# Antibody Fv variants against Escherichia coli YdbL

The target was YdbL, a probable chaperone-like protein from Escherichia coli. The site was a mostly helical surface where hydrophobic side chains lay beside lysine and arginine, bordered by loops and a strand.

Target sequence, possibly one domain of the protein: LTLDEARTQGRVGETFYGYLVALKTDAETEKLVADINAERKASYQQLAKQNNVSVDDIAKLAGQKLVARAKPGEYVQGINGKWVRKF

Starting Fv, with heavy (HC) and light (LC) variable domains: VH: QVQLVQSGAEVKKPGSSVKVSCKASGGTLYPYELSWVRQAPGQGLEYLGYIIAIFGATNYNEKFKGRVTITADKSTSTAYMELSSLRSEDTAVYYCARYDSGYDGSDPDKYVWGQGTMVTVSS VL: DVVMTQSPLSLPVTLGQPASISCRSSQSPVSIFGEIQLNWFQQRPGQSPRRLIYKVSNRASGVPDRFSGSGSGTDFTLKISRVEAEDVGVYYCMQDTILGDTFGQGTKLEIK

The two are predicted to dock like this:
């Protein structure tokens, strides 16, 4: 299972905090989300160190970009905290 | 066929401010990331910052932090970049650019640049 | 900060011959978008930039197939298989670094 497949199938959603959430409870989806989030956390930690900013600030900036760049039909976190299918 | 149309050229004195507009025609700016980039005469491209209006989210290049402000008006599909405390080295063409999701057979949007706005800072 | 370094900075080419432009990132690009966000832009004389290549190797809509991108790690390449007169201009690589966009210095392509 790739991230692009999971996005297209509605199995995952992007938060505006920079981390992916599993929208389905099957083991394949949960493993993908865990793996992606571990890689993202490591990337955010590296960038935070290199730029002398907090990990959470980097993650939030990344999340805002990920939500803005999501394709039509993909799930993103709305400003009210509810999941929205991107138009 | 979104087009980004920017405001006209400006001549400014050192110490003043300039506000450049970028209007989306044939589409919207509101859910998209919109970046501002400048190019001094004979020089390369330099990133200033971005806005994602739906989240009220902005990010600025640290070189310009405190001097640059990026805003957007949803009702007119227009973004603005204001640069204060102008210096002669701020003389440049200023571009807005709207990011899309890249290649996608089902996505009609493209990465789009405005035509540029020349800002000249001279005494 | 991430630095993008292009080589060469000036590229005179005979019409019909291939051209190759190198771009090196000081740090491995962050790929939070599923693929490396490495772009190539073309700026023809007197015009705004336009995107040629996104995500390392994908041609943007309307870009001729003589343009191709490749690379991995910190090293990326734009190739033009047969340079035409309309290809004159400055070429920029750019990486989205989450904290903003970082551009290379530009490579000026000229017909000799």
């Amino acid at each position: 299972l790739t991230l692009d497949e999971a996005r297209t199938q509605g199995r995952v959603g992007e938060t505006f905090y920079g981390y992916l959430v599993a929208l389905k409870t099957d083991a394949e989806t949960e493993k993908l989300v865990a793996d992606i989030n571990a890689e993202r956390k490591a990337s955010y930690q590296q960038l935070a160190k290199q730029n002398n900013v907090s990990v959470d600030d980097i993650a939030k900036l990344a999340g805002q970009k990920l939500v803005a760049r999501a394709k039509p039909g993909e799930y993103v976190q709305g400003i009210n905290g509810k999941w929205v299918r991107k138009f | 066929q979104v087009q980004l149309v920017q405001s006209g050229a400006e001549v400014k004195k050192p110490g003043s401010s300039v506000k450049v507009s970028c209007k989306a025609s044939g589409g919207t700016l509101y859910p998209y990331e919109l970046s501002w980039v400048r190019q001094a005469p004979g020089q390369g491209l330099e990133y200033l910052g971005y806005i994602i209006a739906i989240f009220g989210a902005t990010n600025y290049n640290e070189k310009f932090k405190g001097r640059v402000t990026i805003t957007a008006d949803k009702s007119t599909s227009t973004a603005y970049m204001e640069l204060s405390s102008l210096r002669s080295e701020d003389t440049a063409v200023y571009y807005c650019a709207r990011y899309d999701s890249g290649y996608d057979g089902s996505d009609p949007d493209k990465y789009v640049w405005g035509q540029g706005t020349m800002v000249t800072v001279s005494s | 900060d991430v630095v993008m370094t292009q080589s060469p900075l000036s590229l005179p080419v005979t019409l019909g011959q291939p051209a190759s432009i190198s771009c090196r990132s000081s740090q491995s690009p962050v790929s939070i978008f599923g693929e490396i966000q490495l772009n190539w832009f073309q700026q023809r004389p007197g015009q705004s930039p336009r995107r040629l290549i996104y995500k390392v190797s994908n041609r943007a809509s309307g870009v001729p197939d003589r343009f191709s991108g490749s690379g991995s790690g910190t090293d990326f390449t734009l190739k033009i298989s047969r340079v035409e007169a309309e290809d004159v201009g400055v070429y920029y690589c750019m990486q989205d670094t989450i904290l903003g966009d970082t551009f290379g210095q530009g490579t000026k392509l000229e017909i000799k």

All structures and effects on binding came from computational prediction, and none was measured. Numbering ran sequentially along each chain, without an antibody scheme. Binder residues are marked HC or LC, and all others belong to the target.

In the starting model, HC Glu33 and LC Asp96 each formed salt bridges with target Lys65 and Arg69. LC Ile98 rested on a hydrophobic patch of Tyr44, Leu47, Leu61 and Ala62, while HC Phe55 met Val67 and Ile79. This Fv was the first working design, meaning the best so far, on which the next mutant was built.

## 1. HC Pro31 to Lys, Phe55 to His and Thr58 to Ile; LC Ile98 to Val

Benchmarked against the working design, this mutant ranked far lower for predicted binding and was dropped.

Before mutation, HC Phe55 and LC Ile98 made hydrophobic contacts, HC Pro31 grazed Ala68, and HC Thr58 had no consistent partner. The mutant could not be placed reliably on the target, so there were no new contacts to show which mutation, or combination, was responsible.

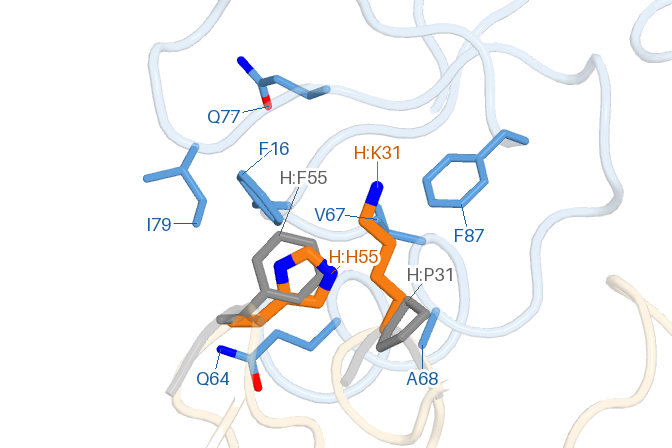
HC Phe55 to His and Pro31 to Lys, with old side chains in gray, new ones in orange, and target Phe16, Gln64, Val67, Ala68 and Ile79 among the residues in blue. These views use one predicted model apiece and draw its polar contacts as dashes; the discussion ignores those that don't recur across predictions.

## 2. HC Asp104 to Ser; LC Ile32 to Pro and Ile98 to Val

The computed verdict on this triple mutant was strongly detrimental, and the working design was kept.

LC Ile32 in CDR-L1 had lain against Arg40, Tyr44, Ala62 and Leu66, next to the patch covered by LC Ile98. HC Asp104 had made no lasting contact. No trustworthy complex emerged for the mutant. Proline restricts the backbone and may have distorted CDR-L1, although it was not tested alone.

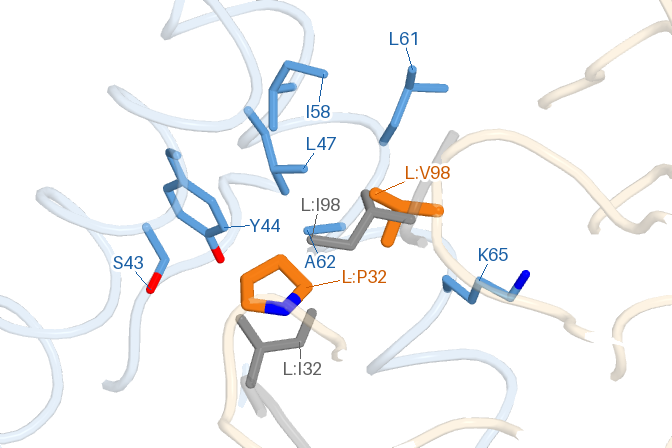
LC Ile32 to Pro and Ile98 to Val, with target Ser43, Tyr44, Leu47, Ile58, Leu61, Ala62 and Lys65.

## 3. HC Pro31 to Lys; LC Thr97 to Asp, Ile98 to Val and Asp101 to Leu

This set of mutations was predicted to outperform the working design, and all four were carried forward.

In CDR-L3, LC Asp97 made a hydrogen bond through its backbone to Lys65, where threonine had made no stable contact. LC Val98, one carbon smaller than isoleucine, retained Leu47, Leu61 and Ala62 but lost Tyr44. HC Lys31 gave up the proline's faint contact with Ala68, and LC position 101 engaged the target in neither form. The new hydrogen bond, with an acidic group near a basic surface, plausibly helped, but its contribution was not isolated.

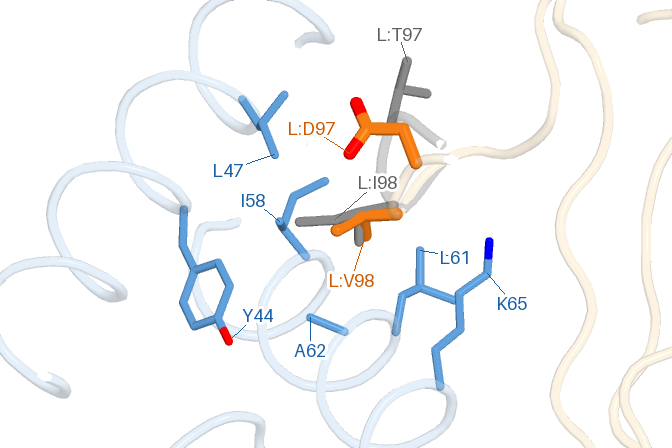
LC Ile98 to Val and Thr97 to Asp, with target Tyr44, Leu47, Ile58, Leu61, Ala62 and Lys65.

## 4. HC Tyr50 to Trp, Tyr99 to Gln and Ser106 to Val

With these mutations, modelled binding came out weaker than for the working design, and none was retained.

HC Trp50 kept the tyrosine's contact with Lys65 and added Leu61. HC Gln99 only brushed Arg69, against which the aromatic ring had packed. HC Val106 gained a backbone-to-backbone hydrogen bond with Arg69, and HC Tyr103 gained hydrogen bonds to Arg69 and contact with Ala68. These gains left the decline poorly explained, and showed that additional contacts did not guarantee a higher rank.

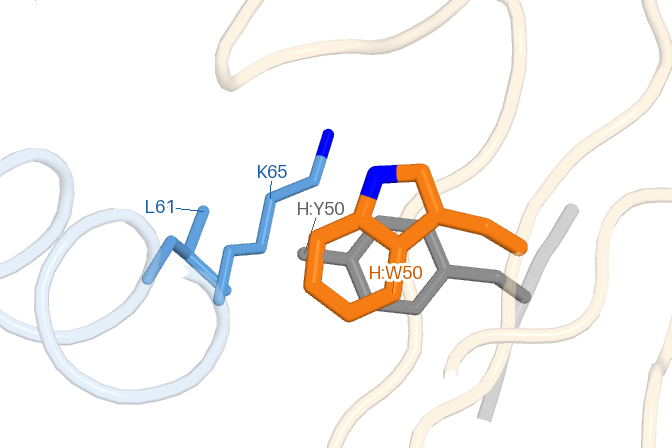
HC Tyr50 to Trp, with target Leu61 and Lys65.

## 5. HC Tyr50 to Thr, Gly102 to Asp and Asp104 to Ile; LC Leu99 to Ser

Compared with the working design, this mutant ranked much lower for predicted binding and was set aside.

Previously, HC Tyr50 had leaned on Lys65 and LC Leu99 on Asn51. In CDR-H3, the backbone of HC Gly102 had hydrogen-bonded to Lys86, and HC Asp104 had skimmed Lys86 and Phe87. The mutant's position on the target was too uncertain to interpret. Shortening two packing side chains or restricting the loop at its glycine could each have contributed.

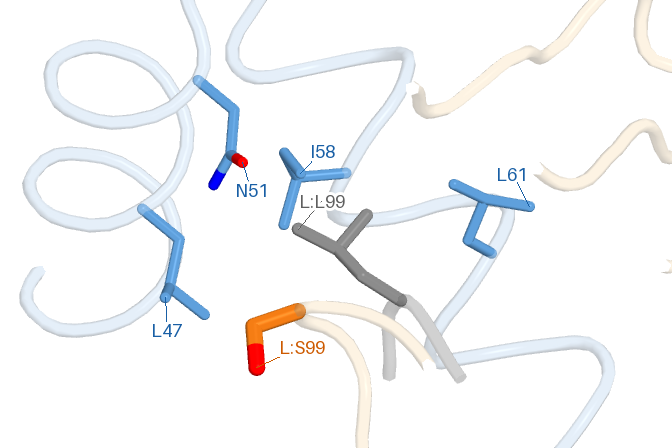
LC Leu99 to Ser, with target Leu47, Asn51, Ile58 and Leu61.

## 6. HC Lys31 to Pro, Tyr32 to Asn, Asp104 to Ser and Pro108 to Ser

The prediction judged these mutations inconsequential overall, so the working design stood.

HC Pro31 and Asn32 in CDR-H1 picked up marginal contacts around Ala68. HC Ser104 lost the aspartate's light touch on Lys86 and Phe87, and HC position 108 had no regular partner before or after. Elsewhere, gains included a salt bridge from HC Asp107 to Lys71, while HC Ile52 lost Ala68 and HC Phe55 lost Phe16. The gains and losses may have cancelled.

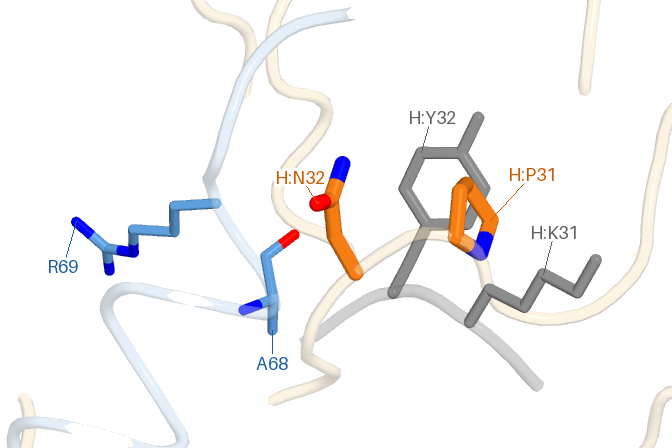
HC Lys31 to Pro and Tyr32 to Asn near target Ala68 and Arg69, with the old binder overlaid on the new pose.

## 7. HC Phe55 to His; LC Val30 to Asn and Ile32 to Val

In predicted binding, this set outperformed the working design and replaced it.

HC His55 in CDR-H2 preserved the phenylalanine's contacts with Phe16, Gln64 and Val67, added Ala68, and hydrogen-bonded to the backbone of Gln64. Histidine offers a flat ring with polar nitrogens, which may have suited a surface mixing hydrophobic and polar groups. LC Asn30 stayed on Ser43, while LC Val32 kept Tyr44 and lost Leu66. LC Asp96 also lost its salt bridge with Lys65. The histidine was the likeliest source of the gain, though the three mutations were not separated.

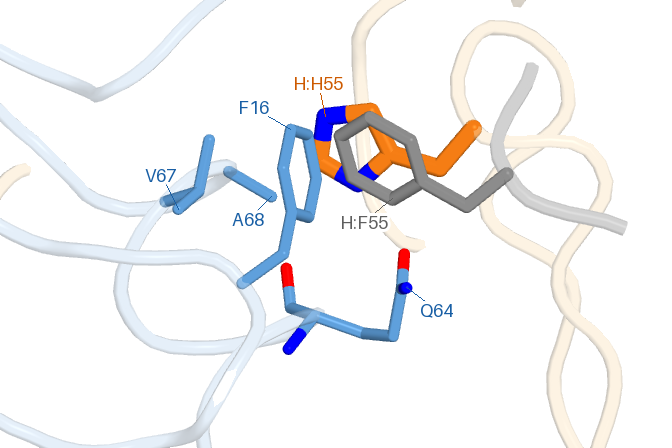
HC Phe55 to His, with target Phe16, Gln64, Val67 and Ala68.

## 8. HC Gly102 to Trp

With HC Gly102 to Trp, computed binding came out weaker than for the working design, so the glycine stayed.

The glycine had made only glancing contact with Arg69 and Lys71. Tryptophan settled against Lys71 and Pro72, but across the interface LC Leu99 lost Asn51 and Ile58. The bulky ring may have shifted the Fv, gaining contact at one edge at the expense of the other.

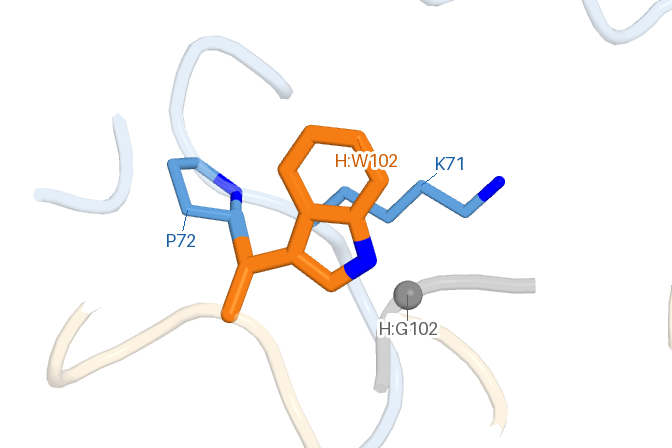
HC Gly102 to Trp near target Lys71 and Pro72, with the old binder overlaid on the new pose.

## 9. LC Glu35 to Gly

The computed verdict on LC Glu35 to Gly was beneficial, and the mutation joined the working design.

Neither residue at this CDR-L1 position held a persistent contact with the target, so direct contacts did not explain the gain. Because the mutation came alone, the effect could be assigned to it. Greater backbone freedom or removal of a charge may have helped the loop settle.

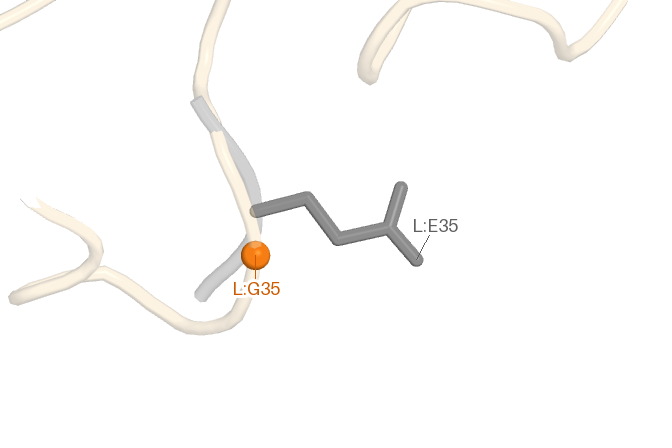
LC Glu35 to Gly, with no target residue near enough to be drawn.

## 10. HC Tyr99 to Trp, Ser101 to Tyr and Asp109 to Tyr

This CDR-H3 set roughly matched the working design in predicted binding and was not adopted.

HC Trp99 lost the tyrosine's packing against Arg69, whereas HC Tyr101 kept the serine's contact with that arginine and added a hydrogen bond. HC Tyr109 gave up the salt bridge to Lys71, but HC Asp104 formed one instead. HC Tyr103 also gained a hydrogen bond to Arg69, and LC Gln27 lost one to Gln46. The loop appeared able to engage the same basic residues in more than one way.

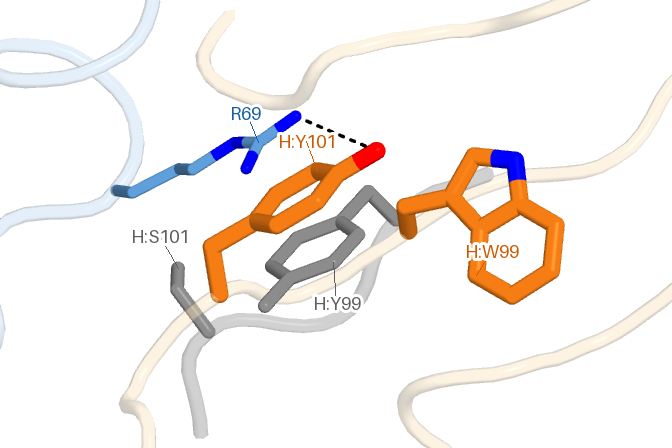
HC Ser101 to Tyr and Tyr99 to Trp near target Arg69, with the old binder overlaid on the new pose.

## 11. HC Tyr50 to Gly, Asn59 to Thr and Tyr103 to Trp; LC Val98 to Gln

With these four mutations, predicted binding was far weaker than for the working design, and the mutant was discarded.

HC Gly50 had no side chain to lay against Lys65, and HC Thr59 scarcely reached Leu61, where asparagine had packed. HC Trp103 still touched Lys86 but lost Pro72 and Phe87, and hydrogen-bonded to the Ala70 backbone instead of Lys86. LC Gln98 kept the valine's neighbours, placing a polar amide against Leu47, Leu61 and Ala62. HC His55 gained Ile79 but lost its hydrogen bonds to Gln64. Removing the ring at HC position 50 and putting an amide on a hydrophobic patch were both plausible costs, neither tested alone.

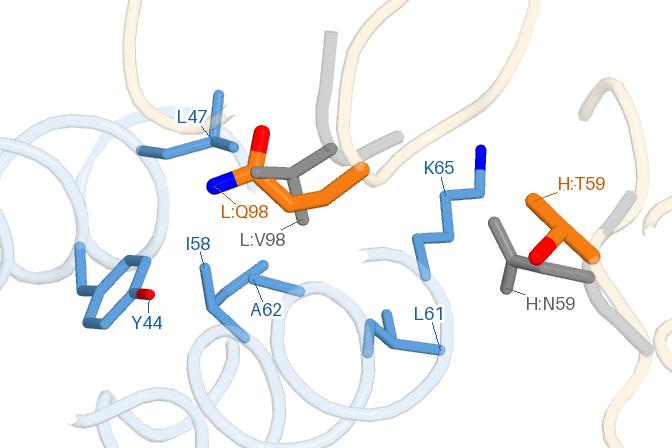
LC Val98 to Gln and HC Asn59 to Thr, with target Tyr44, Leu47, Ile58, Leu61, Ala62 and Lys65.

## 12. HC Tyr103 to Ser and Asp109 to Pro; LC Asn30 to Leu

Benchmarked against the working design, this mutant ranked about equally for predicted binding and was not carried forward.

HC Ser103 retained Pro72 but lost the tyrosine's contacts with Lys86 and Phe87, and HC Pro109 lost the Lys71 salt bridge. In return, LC Leu30 reached Leu47 as well as Ser43, LC Val32 met Leu66, and HC Ser101 hydrogen-bonded to the Arg69 backbone. Fuller contact with the helices may have offset the losses at the rim.

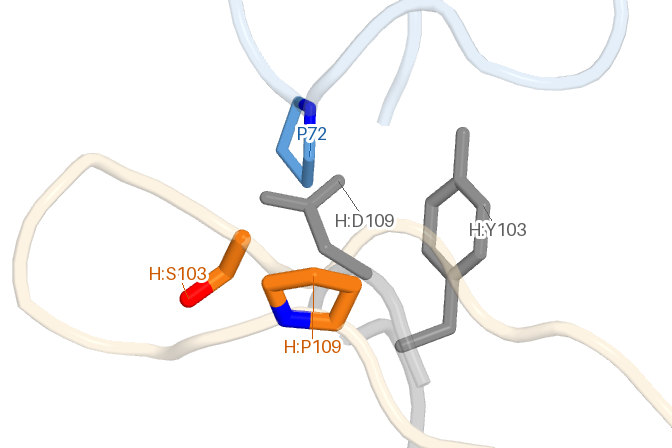
HC Tyr103 to Ser and Asp109 to Pro near target Pro72, with the old binder overlaid on the new pose.

## 13. LC Val32 to Tyr

LC Val32 to Tyr was predicted to be inconsequential, and the valine was kept.

Valine had rested on Tyr44. The larger tyrosine lay against Glu39, Arg40 and Ser43 instead, and its backbone hydrogen-bonded to Arg40. Other hydrogen bonds appeared to Glu39, Arg69 and Ala70, but CDR-H2 lost contacts with Gln64 and Leu61. The interface seemed to have been redistributed without net benefit.

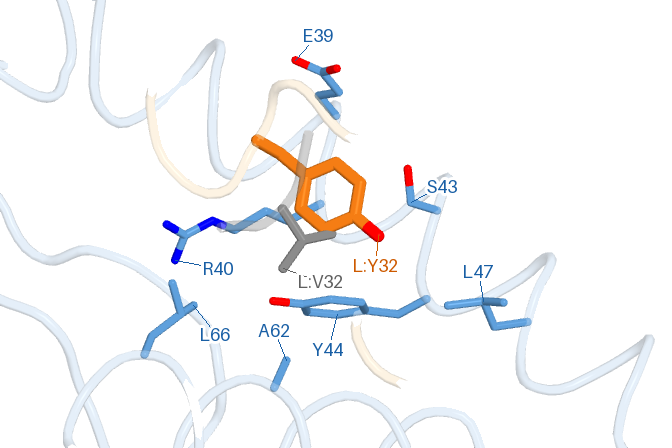
LC Val32 to Tyr, with target Glu39, Arg40, Ser43, Tyr44, Leu47, Ala62 and Leu66.

## 14. LC Gln27 to Ser

LC Gln27 to Ser approximately matched the working design in modelled binding and was not retained.

The glutamine in CDR-L1 had hydrogen-bonded to Gln46 and Gln50. The shorter serine held neither, and HC Asn59 also lost Leu61. Those hydrogen bonds may have been worth little because water can satisfy the same polar groups.

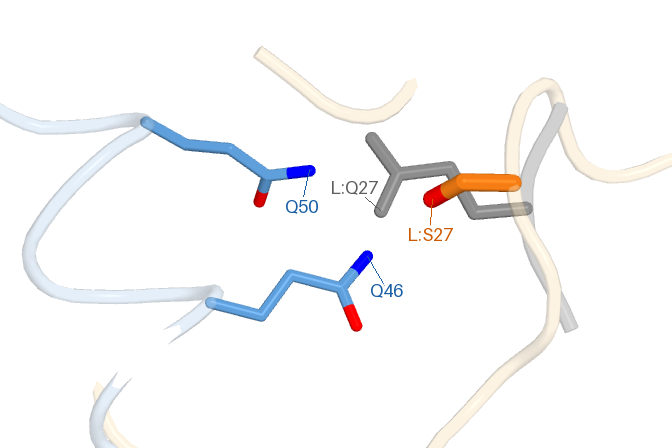
LC Gln27 to Ser, with target Gln46 and Gln50.

## The final design

Mutant 9 was the best overall and ranked far above the start for predicted binding, with moderate confidence in its modelled interface. It carried HC Pro31 to Lys and Phe55 to His, together with LC Val30 to Asn, Ile32 to Val, Glu35 to Gly, Thr97 to Asp, Ile98 to Val and Asp101 to Leu.

Final sequence: VH: QVQLVQSGAEVKKPGSSVKVSCKASGGTLYKYELSWVRQAPGQGLEYLGYIIAIHGATNYNEKFKGRVTITADKSTSTAYMELSSLRSEDTAVYYCARYDSGYDGSDPDKYVWGQGTMVTVSS VL: DVVMTQSPLSLPVTLGQPASISCRSSQSPNSVFGGIQLNWFQQRPGQSPRRLIYKVSNRASGVPDRFSGSGSGTDFTLKISRVEAEDVGVYYCMQDDVLGLTFGQGTKLEIK

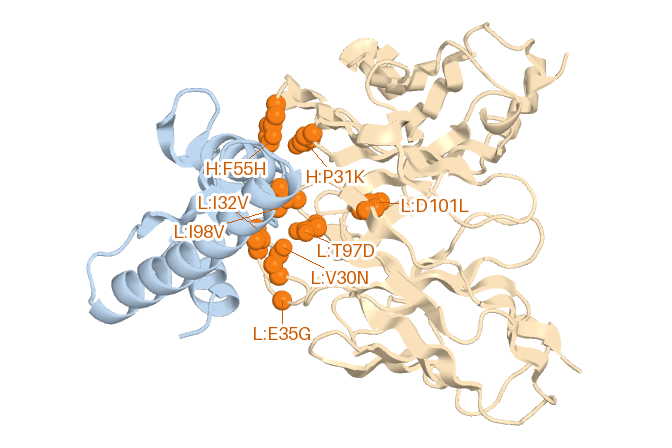
The whole final complex, with the target in pale blue, the binder in pale orange, and side chains that differ from the start as orange spheres.

## What the predictions favored against YdbL

The predictions favored acidic and aromatic residues around target Lys65 and Arg69. HC Glu33 and LC Asp96 supplied salt bridges, LC Asp97 added a backbone hydrogen bond, and HC Tyr50, HC Tyr99 and LC Phe33 provided packing. Beside this centre, the best design used aliphatic side chains: LC Val98 on Leu47, Leu61 and Ala62, LC Leu99 on Asn51 and Ile58, and HC Ile52 on Gln64, Lys65 and Ala68. A ring able to hydrogen-bond, HC His55, appeared to suit Gln64. These preferences were inferred from contacts and combined mutations, whereas single mutations directly favored glycine over tryptophan at HC position 102 and over glutamate at LC position 35.

The rim was more tolerant. LC position 32 accepted valine or tyrosine, and mutants that lost the polar contacts of LC Gln27, HC Tyr103 or HC Asp109 could still rank level, sometimes with compensation elsewhere. The predictions argued against added bulk at HC position 102. Less certainly, since these came only in combinations, they also argued against replacing HC Tyr50, proline at LC position 32, isoleucine at HC position 58, and polar side chains at LC positions 98 and 99.